User: The target is an ArnR1-like winged helix-turn-helix domain-containing protein from the TACK group.

Target sequence: MTHEYRDRIYIRKDIILKLTEVGELNQTKLLSYCGLNIVKHKEILDDLEAKGFIEKFAEEWGSKSVTKYRVTEKGRQFSKMILEPYEEMFPRRGNKVS

Starting nanobody, numbered sequentially: QVQLQESGGGLVQAGGSLRLSCAASGRTSGIILMGWYRQAPGKERELVATIFNNGVPSYADSVRGRFTIARDNAKNTVYLQMNSLNPEDTAVYYCNATVFFPGRGVLKDYWGQGTQVTVSS

Folding the sequences together gives this model.
């Protein structure tokens, strides 16, 4: 592990918690609000989706459709059972996003 | 590393039942989630059912009420009881385990080789 990078589990928690707080966000806003870089961190977002912790949906805006993300029930359970206890045991100390 | 061995697939008539098993071996202590995905010919792999290490299950809408996932922690084995099968359930069923490595905060997936389920009309 490189201590120069934010632990990737905190990244997963930030994504899930931000979606829980806001309800839904497009990819650009989600990454921005979580302090993430698309080149480095898109794979984490894709993995959360592939595991069913978050999901994409289309929102209609006039004649156009915007793709957004939201957390699933499975994702909320993952946060409660794994992510929250992990951070209680290992609180972050201002590590940079990696 | 985790190895997954599926069993219980086969041919069954519509309305019938099958029970799939998936035994995990190797370094299983970090498994937080196990489950089943399936892939029908010409389709993408889809989630069927998962179960967390504390026994909480989750199901795809298409199988809710017909399929039941259960876990035997002593044997590191998950089961998928499939009832009221129809031809649309025909697919290769893959076992999946997600391992959490707390030191690095990393999730890693392991997959079985798949077991064929064929439902004839």
């Amino acid at each position: 592990m490189t201590h120069e990078y934010r632990d990737r589990i905190y990244i997963r928690k930030d994504i899930i918690l931000k979606l829980t707080e806001v309800g839904e966000l497009n990819q650009t806003k989600l990454l921005s609000y979580c302090g993430l870089n698309i080149v480095k961190h898109k794979e984490i977002l894709d993995d959360l989706e592939a595991k069913g912790f978050i999901e994409k949906f289309a929102e209609e805006w006039g004649s156009k459709s915007v793709t957004k993300y939201r957390v699933t029930e499975k994702g909320r359970q993952f946060s409660k059972m794994i992510l929250e206890p992990y951070e209680e045991m290992f609180p972050r100390r201002g590590n940079k996003v990696s | 590393q985790v190895q997954l061995q599926e069993s219980g697939g086969g041919l069954v008539q519509a309305g019938g039942s099958l029970r799939l098993s998936c035994a995990a071996s190797g370094r299983t202590s970090g498994i937080i989630l196990m489950g089943w995905y399936r892939q029908a010919p010409g389709k993408e792999r889809e989630l069927v059912a998962t179960i967390f290490n504390n026994g909480v299950p989750s199901y795809a809408d298409s199988v809710r009420g017909r399929f039941t996932i259960a876990r035997d922690n002593a044997k590191n084995t998950v089961y998928l009881q499939m009832n009221s099968l129809n031809p649309e359930d025909t697919a290769v069923y893959y076992c999946n385990a997600t391992v959490f490595f707390p030191g690095r905060g990393v999730l890693k997936d392991y997959w079985g080789q798949g077991t064929q389920v064929t439902v004839s009309s």

Advisor: All structures and binding effects here are computed predictions, not measurements, and may be mistaken.

User: The first round pairs P102K and G103I in the binder's CDR3. Pro102's backbone hydrogen-bonds to target Tyr86, while Gly103 has no stable contact. What happens?

Advisor: Predicted affinity rises, and this becomes the incumbent. Lys102 only grazes target Tyr86 and Phe90, but Ile103's backbone hydrogen-bonds to target Arg6. The loop may sit more favorably, though neither change can be credited alone.

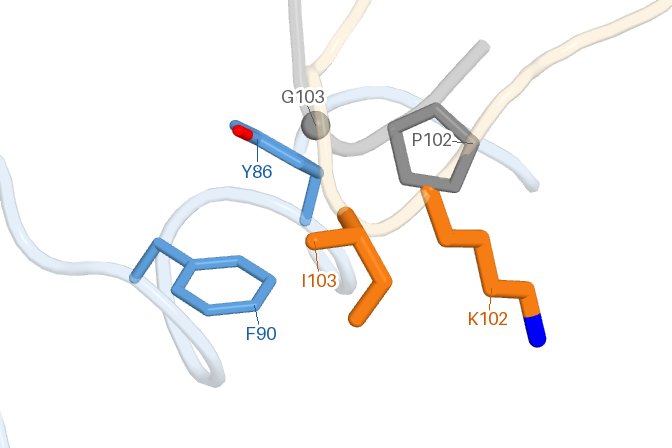
P102K and G103I near target Tyr86 and Phe90, with old side chains gray, new ones orange and target residues blue. Only one of the repeated predictions is pictured each time, with dashes for its possible hydrogen bonds; the text follows the consensus of the predictions, so the two can differ.

User: What about I32Q? Ile32, in CDR1, rests against target Phe78 and Ile82.

Advisor: Predicted binding is weaker. Gln32 keeps target Ile82 but loses Phe78, and the binder's framework Tyr37 loses its hydrogen bond to the backbone of target Ala50. A polar amide probably suits this hydrophobic patch poorly.

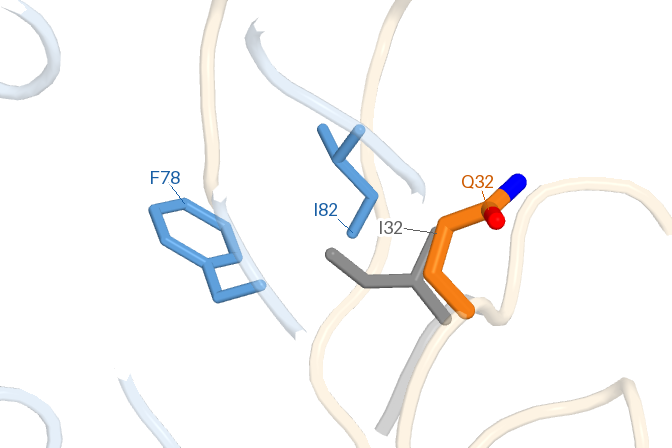
I32Q beside target Phe78 and Ile82.

User: And R104E with G105L, in CDR3? Arg104 brushes target Arg6 and Tyr86, and Gly105 brushes target Ile9 and Tyr86.

Advisor: Predicted affinity falls sharply, and no reliable binding arrangement emerges. Reversing a charge could matter, as could replacing a flexible glycine with a bulky residue, but the two cannot be separated.

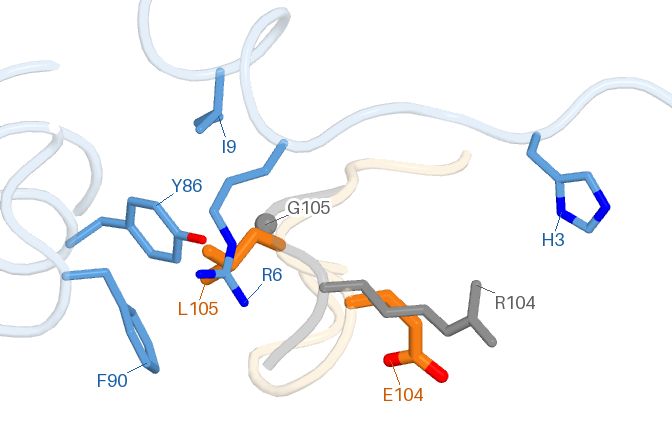
R104E and G105L overlaid near target Arg6, Ile9 and Tyr86.

User: How does S58P fare? Ser58, in CDR2, lies against target Lys74.

Advisor: Predicted binding is much stronger, making this the incumbent. Pro58 has no lasting target contact. The backbone of binder Thr50 gains a hydrogen bond to target Lys74, while binder Asn54 stops packing against target Met81. Proline restricts backbone motion, so the benefit may come indirectly from shaping CDR2.

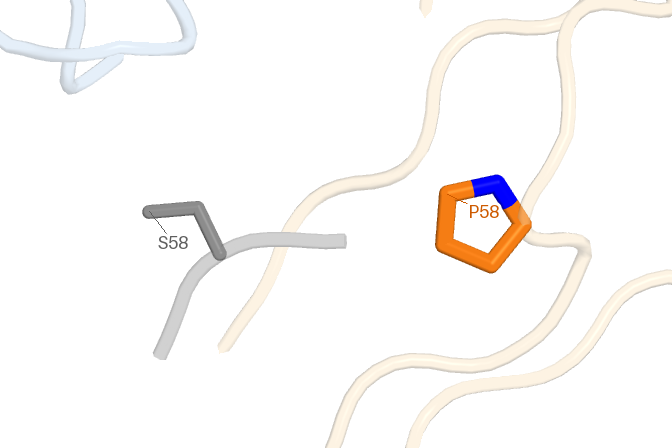
S58P, with no target residue close enough to be drawn.

User: Next come I32T and K102A. Ile32 contacts target Phe78 and Ile82, while Lys102 skims target Tyr86, Met89 and Phe90.

Advisor: The pair lowers predicted affinity. Thr32 reaches only target Ile82, Ala102 grazes target Tyr86 and Phe90, and binder Ile103 loses its bond to target Arg6. Reduced hydrophobic contact at 32 would echo the glutamine result, but Ala102 may contribute.

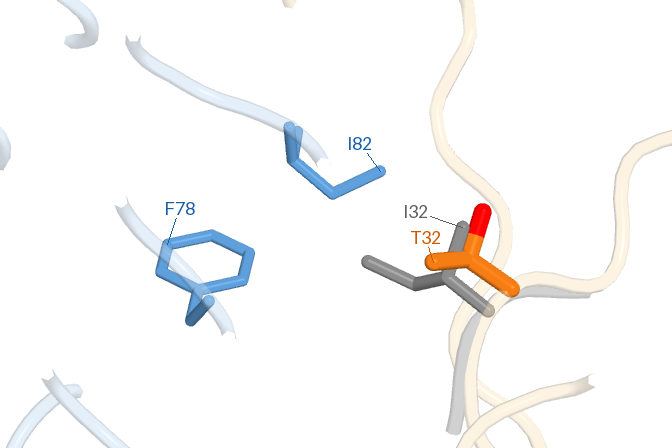
I32T beside target Phe78 and Ile82.

User: What do L33K and L107Y do? Leu33 in CDR1 touches target Phe53, and Leu107 in CDR3 touches target Arg12 and Phe78.

Advisor: Predicted binding is far weaker, with no dependable pose. Lysine brings charge to an aromatic contact, and tyrosine may be too large for its space; either could be responsible.

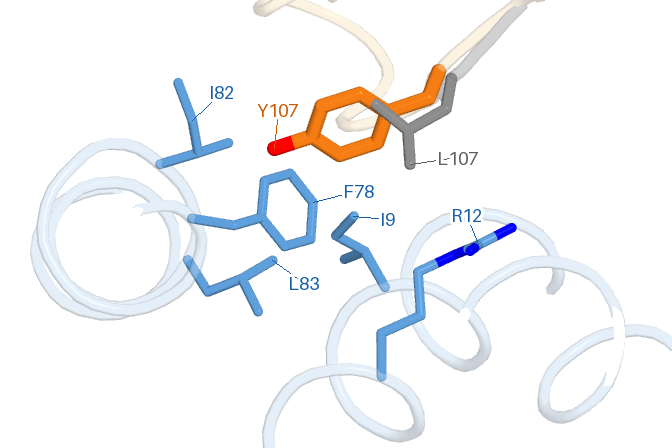
L107Y overlaid near target Ile9, Arg12 and Phe78.

User: And F100R alone? Phe100, in CDR3, nestles against target Ile9, Ile82 and Tyr86.

Advisor: Predicted affinity drops steeply, and the complex has no convincing arrangement. Those target side chains offer a largely hydrophobic surface, which probably favors a nonpolar ring over arginine's charged tip.

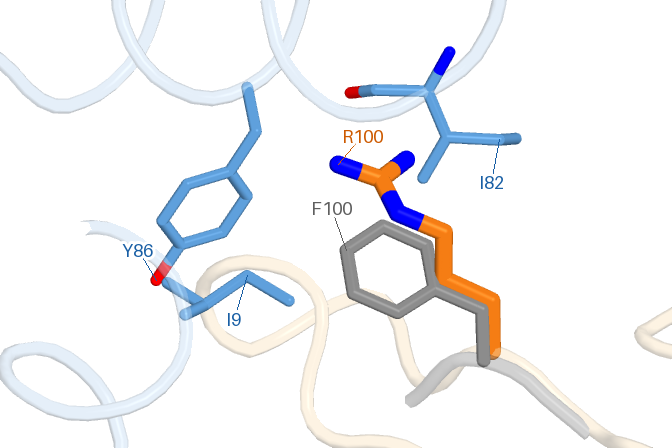
F100R overlaid near target Ile9, Ile82 and Tyr86.

User: Suppose I32L comes with G105Y. Ile32 sits on target Phe78 and Ile82, and Gly105 lightly touches target Tyr5, Ile9 and Tyr86.

Advisor: The result is much weaker predicted binding, without a trustworthy pose. Leucine remains hydrophobic but branches differently, while tyrosine adds a whole ring where there was no side chain. Either may spoil the fit.

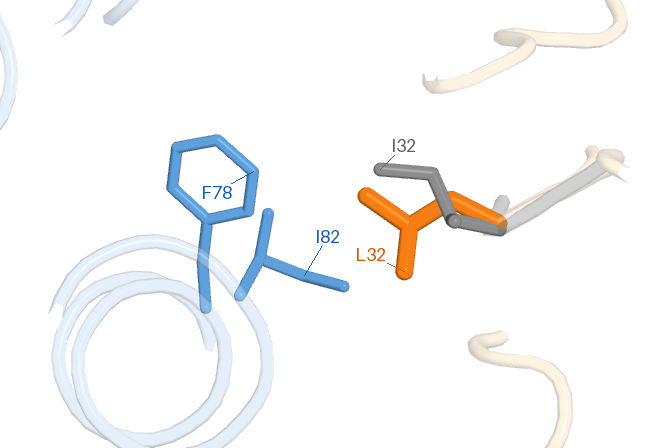
I32L overlaid beside target Phe78 and Ile82.

User: What if I32L accompanies F100Y instead? Ile32 has the same partners, and Phe100 meets target Ile9, Ile82 and Tyr86.

Advisor: Predicted affinity falls a long way. The nanobody docks differently, with Leu32 against target Tyr86. Tyr100 contacts target Asp7, Ile9 and Tyr86, hydrogen-bonding to Asp7 and the Ile9 backbone. Both residues leave target Ile82, suggesting that the new bonds cannot replace the original hydrophobic fit.

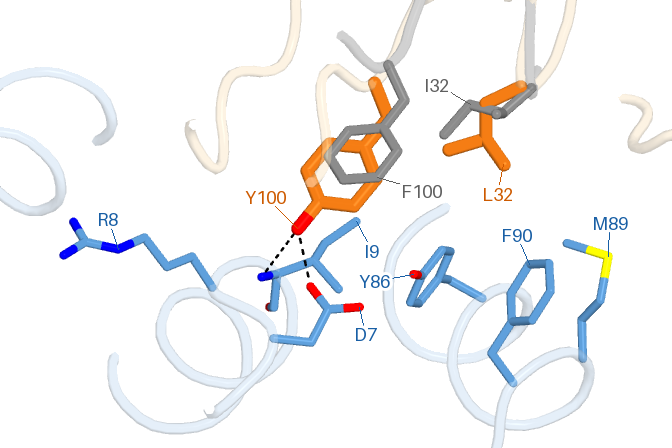
I32L and F100Y near target Asp7, Ile9 and Tyr86, with the old binder overlaid on the new pose.

User: How about R104I and L107K? Arg104 now leans on target Thr2, and Leu107 on target Arg12 and Phe78.

Advisor: Predicted binding weakens greatly, and no pose is reliable. Lys107 would put a positive charge near target Arg12 and a nonpolar ring, a plausible penalty, although losing Arg104 could also matter.

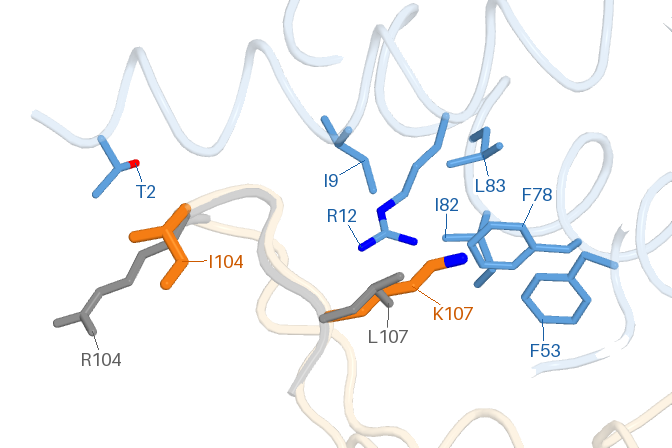
R104I and L107K overlaid near target Thr2, Arg12 and Phe78.

User: What happens with T50E in CDR2? Thr50 hydrogen-bonds through its backbone to target Lys74.

Advisor: There is a large fall in predicted affinity. Glu50 forms a salt bridge with target Lys74, but the pose shifts. Although CDR3 gains contacts, binder Leu33 and Phe52 both leave target Phe53, and binder Tyr37 loses its bond to target Ala50. Accommodating the longer, charged side chain apparently costs more than the bridge returns.

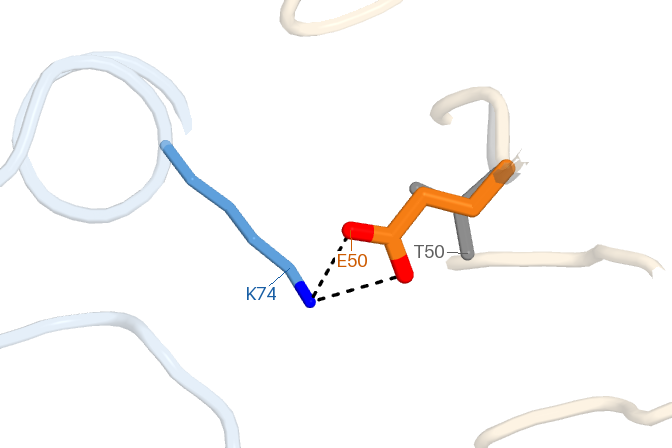
T50E beside target Lys74, with the old binder overlaid on the new pose.

User: And I32K with V106I? Ile32 contacts target Phe78 and Ile82, while Val106 in CDR3 contacts target Tyr5.

Advisor: Predicted binding is much weaker. Lys32 retains only target Ile82, and Ile106 has no consistent partner. Charge on the hydrophobic patch and the lost Tyr5 contact are both plausible causes.

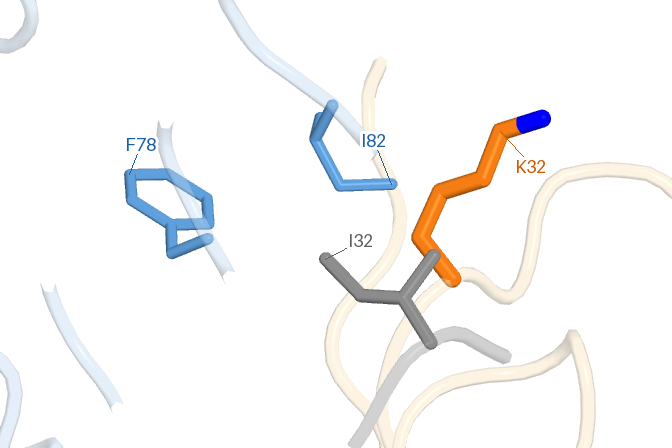
I32K beside target Phe78 and Ile82.

User: This round combines N54K and D109E. Asn54 in CDR2 grazes target Met81. Asp109 in CDR3 forms a salt bridge with target Lys51, close to the similarly charged target Asp47.

Advisor: Predicted affinity falls heavily, leaving no credible pose. Glutamate preserves the charge but extends its reach, which might upset the bridge. The added lysine could equally be responsible.

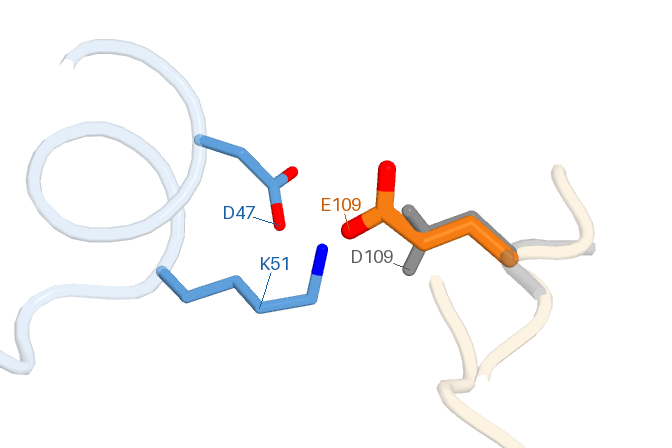
D109E overlaid near target Asp47 and Lys51.

User: What about T50S and L107I? Thr50's backbone bonds to target Lys74, and Leu107 rests on target Arg12 and Phe78.

Advisor: Predicted binding is stronger, so the pair enters the incumbent. Ser50 keeps the backbone bond, and Ile107 switches to target Ile9. Binder Lys102 now lies against target Tyr86 and hydrogen-bonds to it through its own backbone. These modest changes may let CDR3 settle more snugly, though their separate effects are unknown.

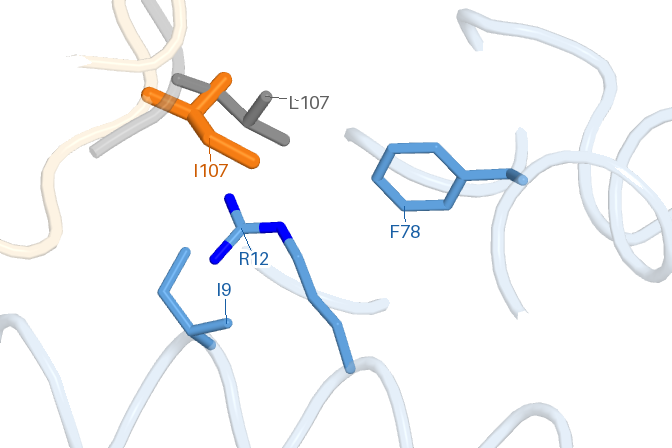
L107I among target Ile9, Arg12 and Phe78.

User: Does Y59N matter? Tyr59, in CDR2, has no persistent target contact.

Advisor: Predicted affinity is essentially unchanged, and the incumbent stays. Asn59 only brushes target Lys74, consistent with a position at the margin of the interface.

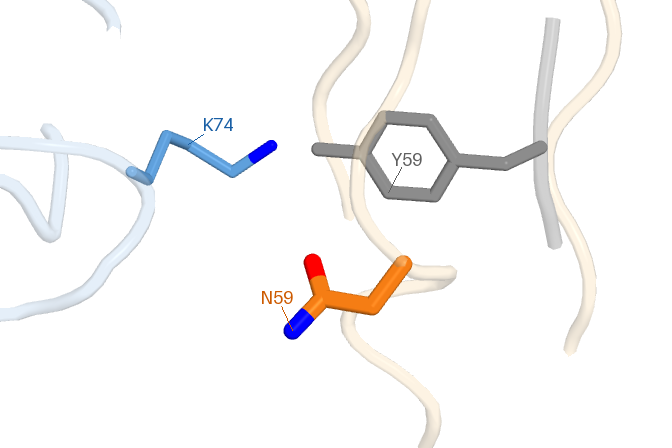
Y59N near target Lys74, with the old binder overlaid on the new pose.

User: Now consider F52Y with D109E. Phe52 in CDR2 touches target Phe53, Lys74, Gln77, Phe78 and Met81, while Asp109 pairs with target Lys51.

Advisor: Together they make predicted binding far weaker. Tyr52 hydrogen-bonds to the backbone at target Lys74 and Phe78 but leaves Phe53, and Glu109 touches target Lys51 without a salt bridge. Nearby contacts rearrange: binder Leu33 also leaves target Phe53, and binder Ser50 and Tyr37 lose their earlier bonds. The added hydroxyl may displace its neighbors, but the lost bridge could matter too.

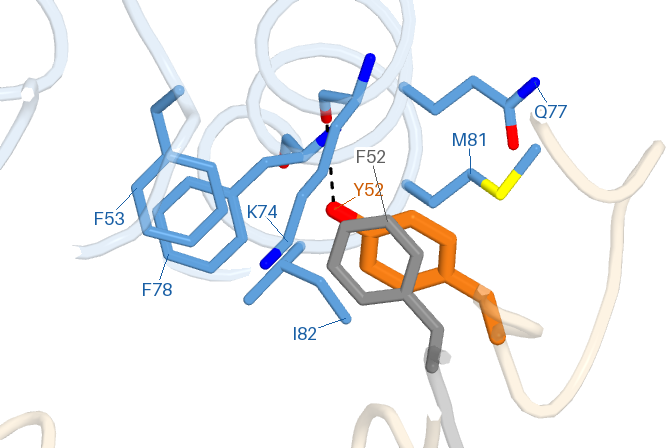
F52Y among target Phe53, Lys74, Gln77, Phe78 and Met81.

User: What of S50R and R104P? Ser50 has its backbone bond to target Lys74, and Arg104 skims target Tyr5.

Advisor: Predicted affinity plunges, and no pose can be trusted. Arginine would bring bulk and positive charge beside target Lys74, while proline could distort CDR3. Given the glutamate result, position 50 may have little room for long side chains.

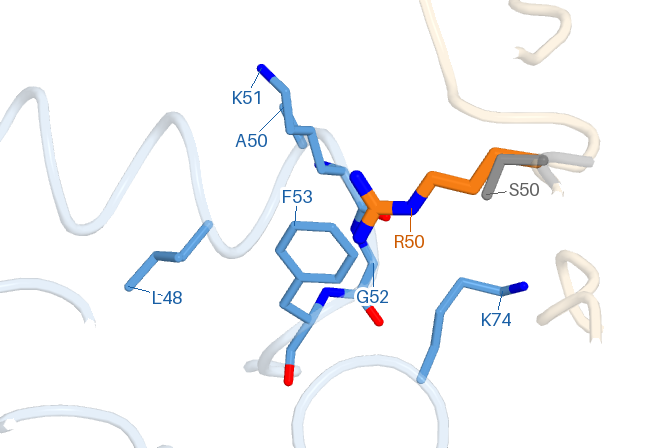
S50R overlaid near target Ala50, Phe53 and Lys74.

User: And G105K by itself? Gly105 lightly touches target Tyr5, Arg6, Ile9 and Tyr86.

Advisor: Predicted binding weakens. Lys105 forms a salt bridge with target Asp7 but also approaches the positive target Arg93. Binder Ile103 loses its bond to target Arg6, and binder Val106 leaves target Tyr5. Glycine's size or flexibility probably lets this loop lie close to the target.

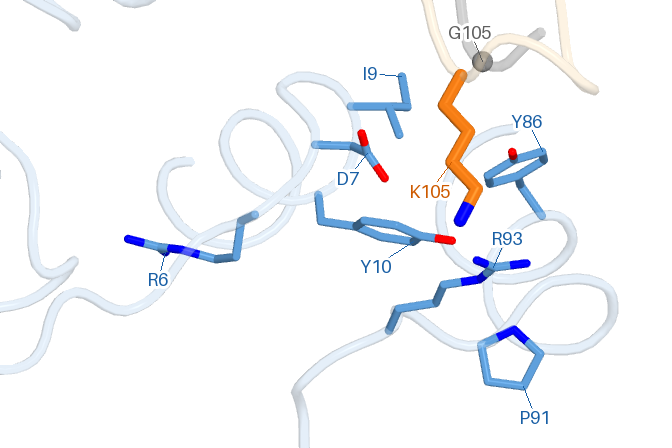
G105K near target Arg6, Asp7 and Arg93.

User: How do K102G and G105R fare? Lys102 rests on target Tyr86 and bonds to it through its backbone, and Gly105 has the same light contacts.

Advisor: Predicted affinity falls substantially. Gly102 keeps the backbone bond but loses the packing. Arg105 contacts target Asp7 and hydrogen-bonds to target Tyr86, yet binder Ile103 and Val106 again lose their partners. That repetition suggests a side chain at 105 disturbs the loop, with Gly102 perhaps adding to the cost.

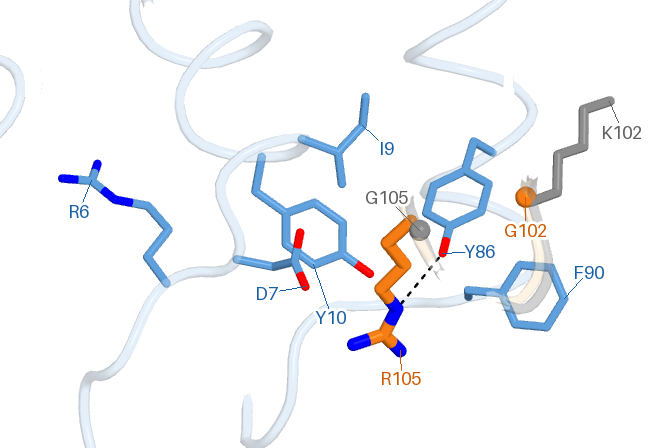
K102G and G105R near target Arg6, Asp7 and Tyr86.

User: Which design is best overall, and what does this target want?

Advisor: The incumbent carrying T50S, S58P, P102K, G103I and L107I has much stronger predicted binding than the start, with a confidently modelled interface.

Its sequence is: QVQLQESGGGLVQAGGSLRLSCAASGRTSGIILMGWYRQAPGKERELVASIFNNGVPPYADSVRGRFTIARDNAKNTVYLQMNSLNPEDTAVYYCNATVFFKIRGVIKDYWGQGTQVTVSS

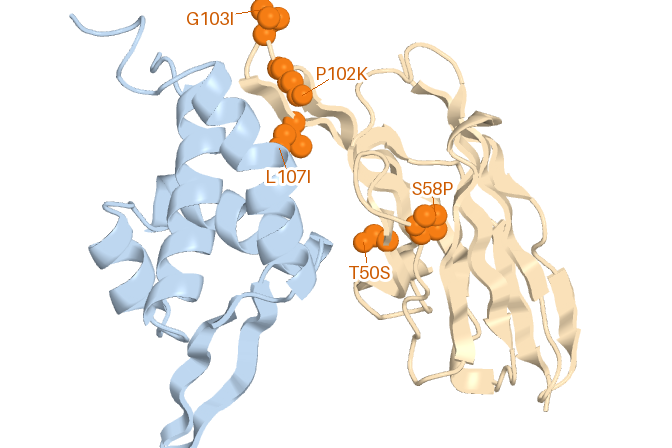
The whole final complex, with the target pale blue, the binder pale orange and side chains that differ from the start as orange spheres.

The predictions favor well-fitted hydrophobic side chains on the target's helical surface. Binder Phe100 covers target Ile9, Ile82 and Tyr86, while binder Phe52 spans target Phe53, Lys74, Gln77, Phe78 and Met81. Around them, binder Ile32, Leu33, Val106 and Ile107 meet target Ile82, Phe53, Tyr5 and Ile9, respectively.

Polar contacts complete the modelled interface. The backbones of binder Ser50, Lys102 and Ile103 bond to target Lys74, Tyr86 and Arg6, and binder Tyr37 bonds to the target Ala50 backbone. Binder Asp61 and Asp109 form salt bridges with target Lys74 and Lys51.

For loop shape, the predictions favor proline at binder position 58, glycine at 105 and a small residue at 50. They disfavor polar or charged replacements at 32 and 100, and long side chains at 50 or 105, even when these gain a salt bridge. With less certainty, because the changes came in pairs, they also favor keeping Phe52, Arg104 and Asp109 and avoiding charge at 33 and 107.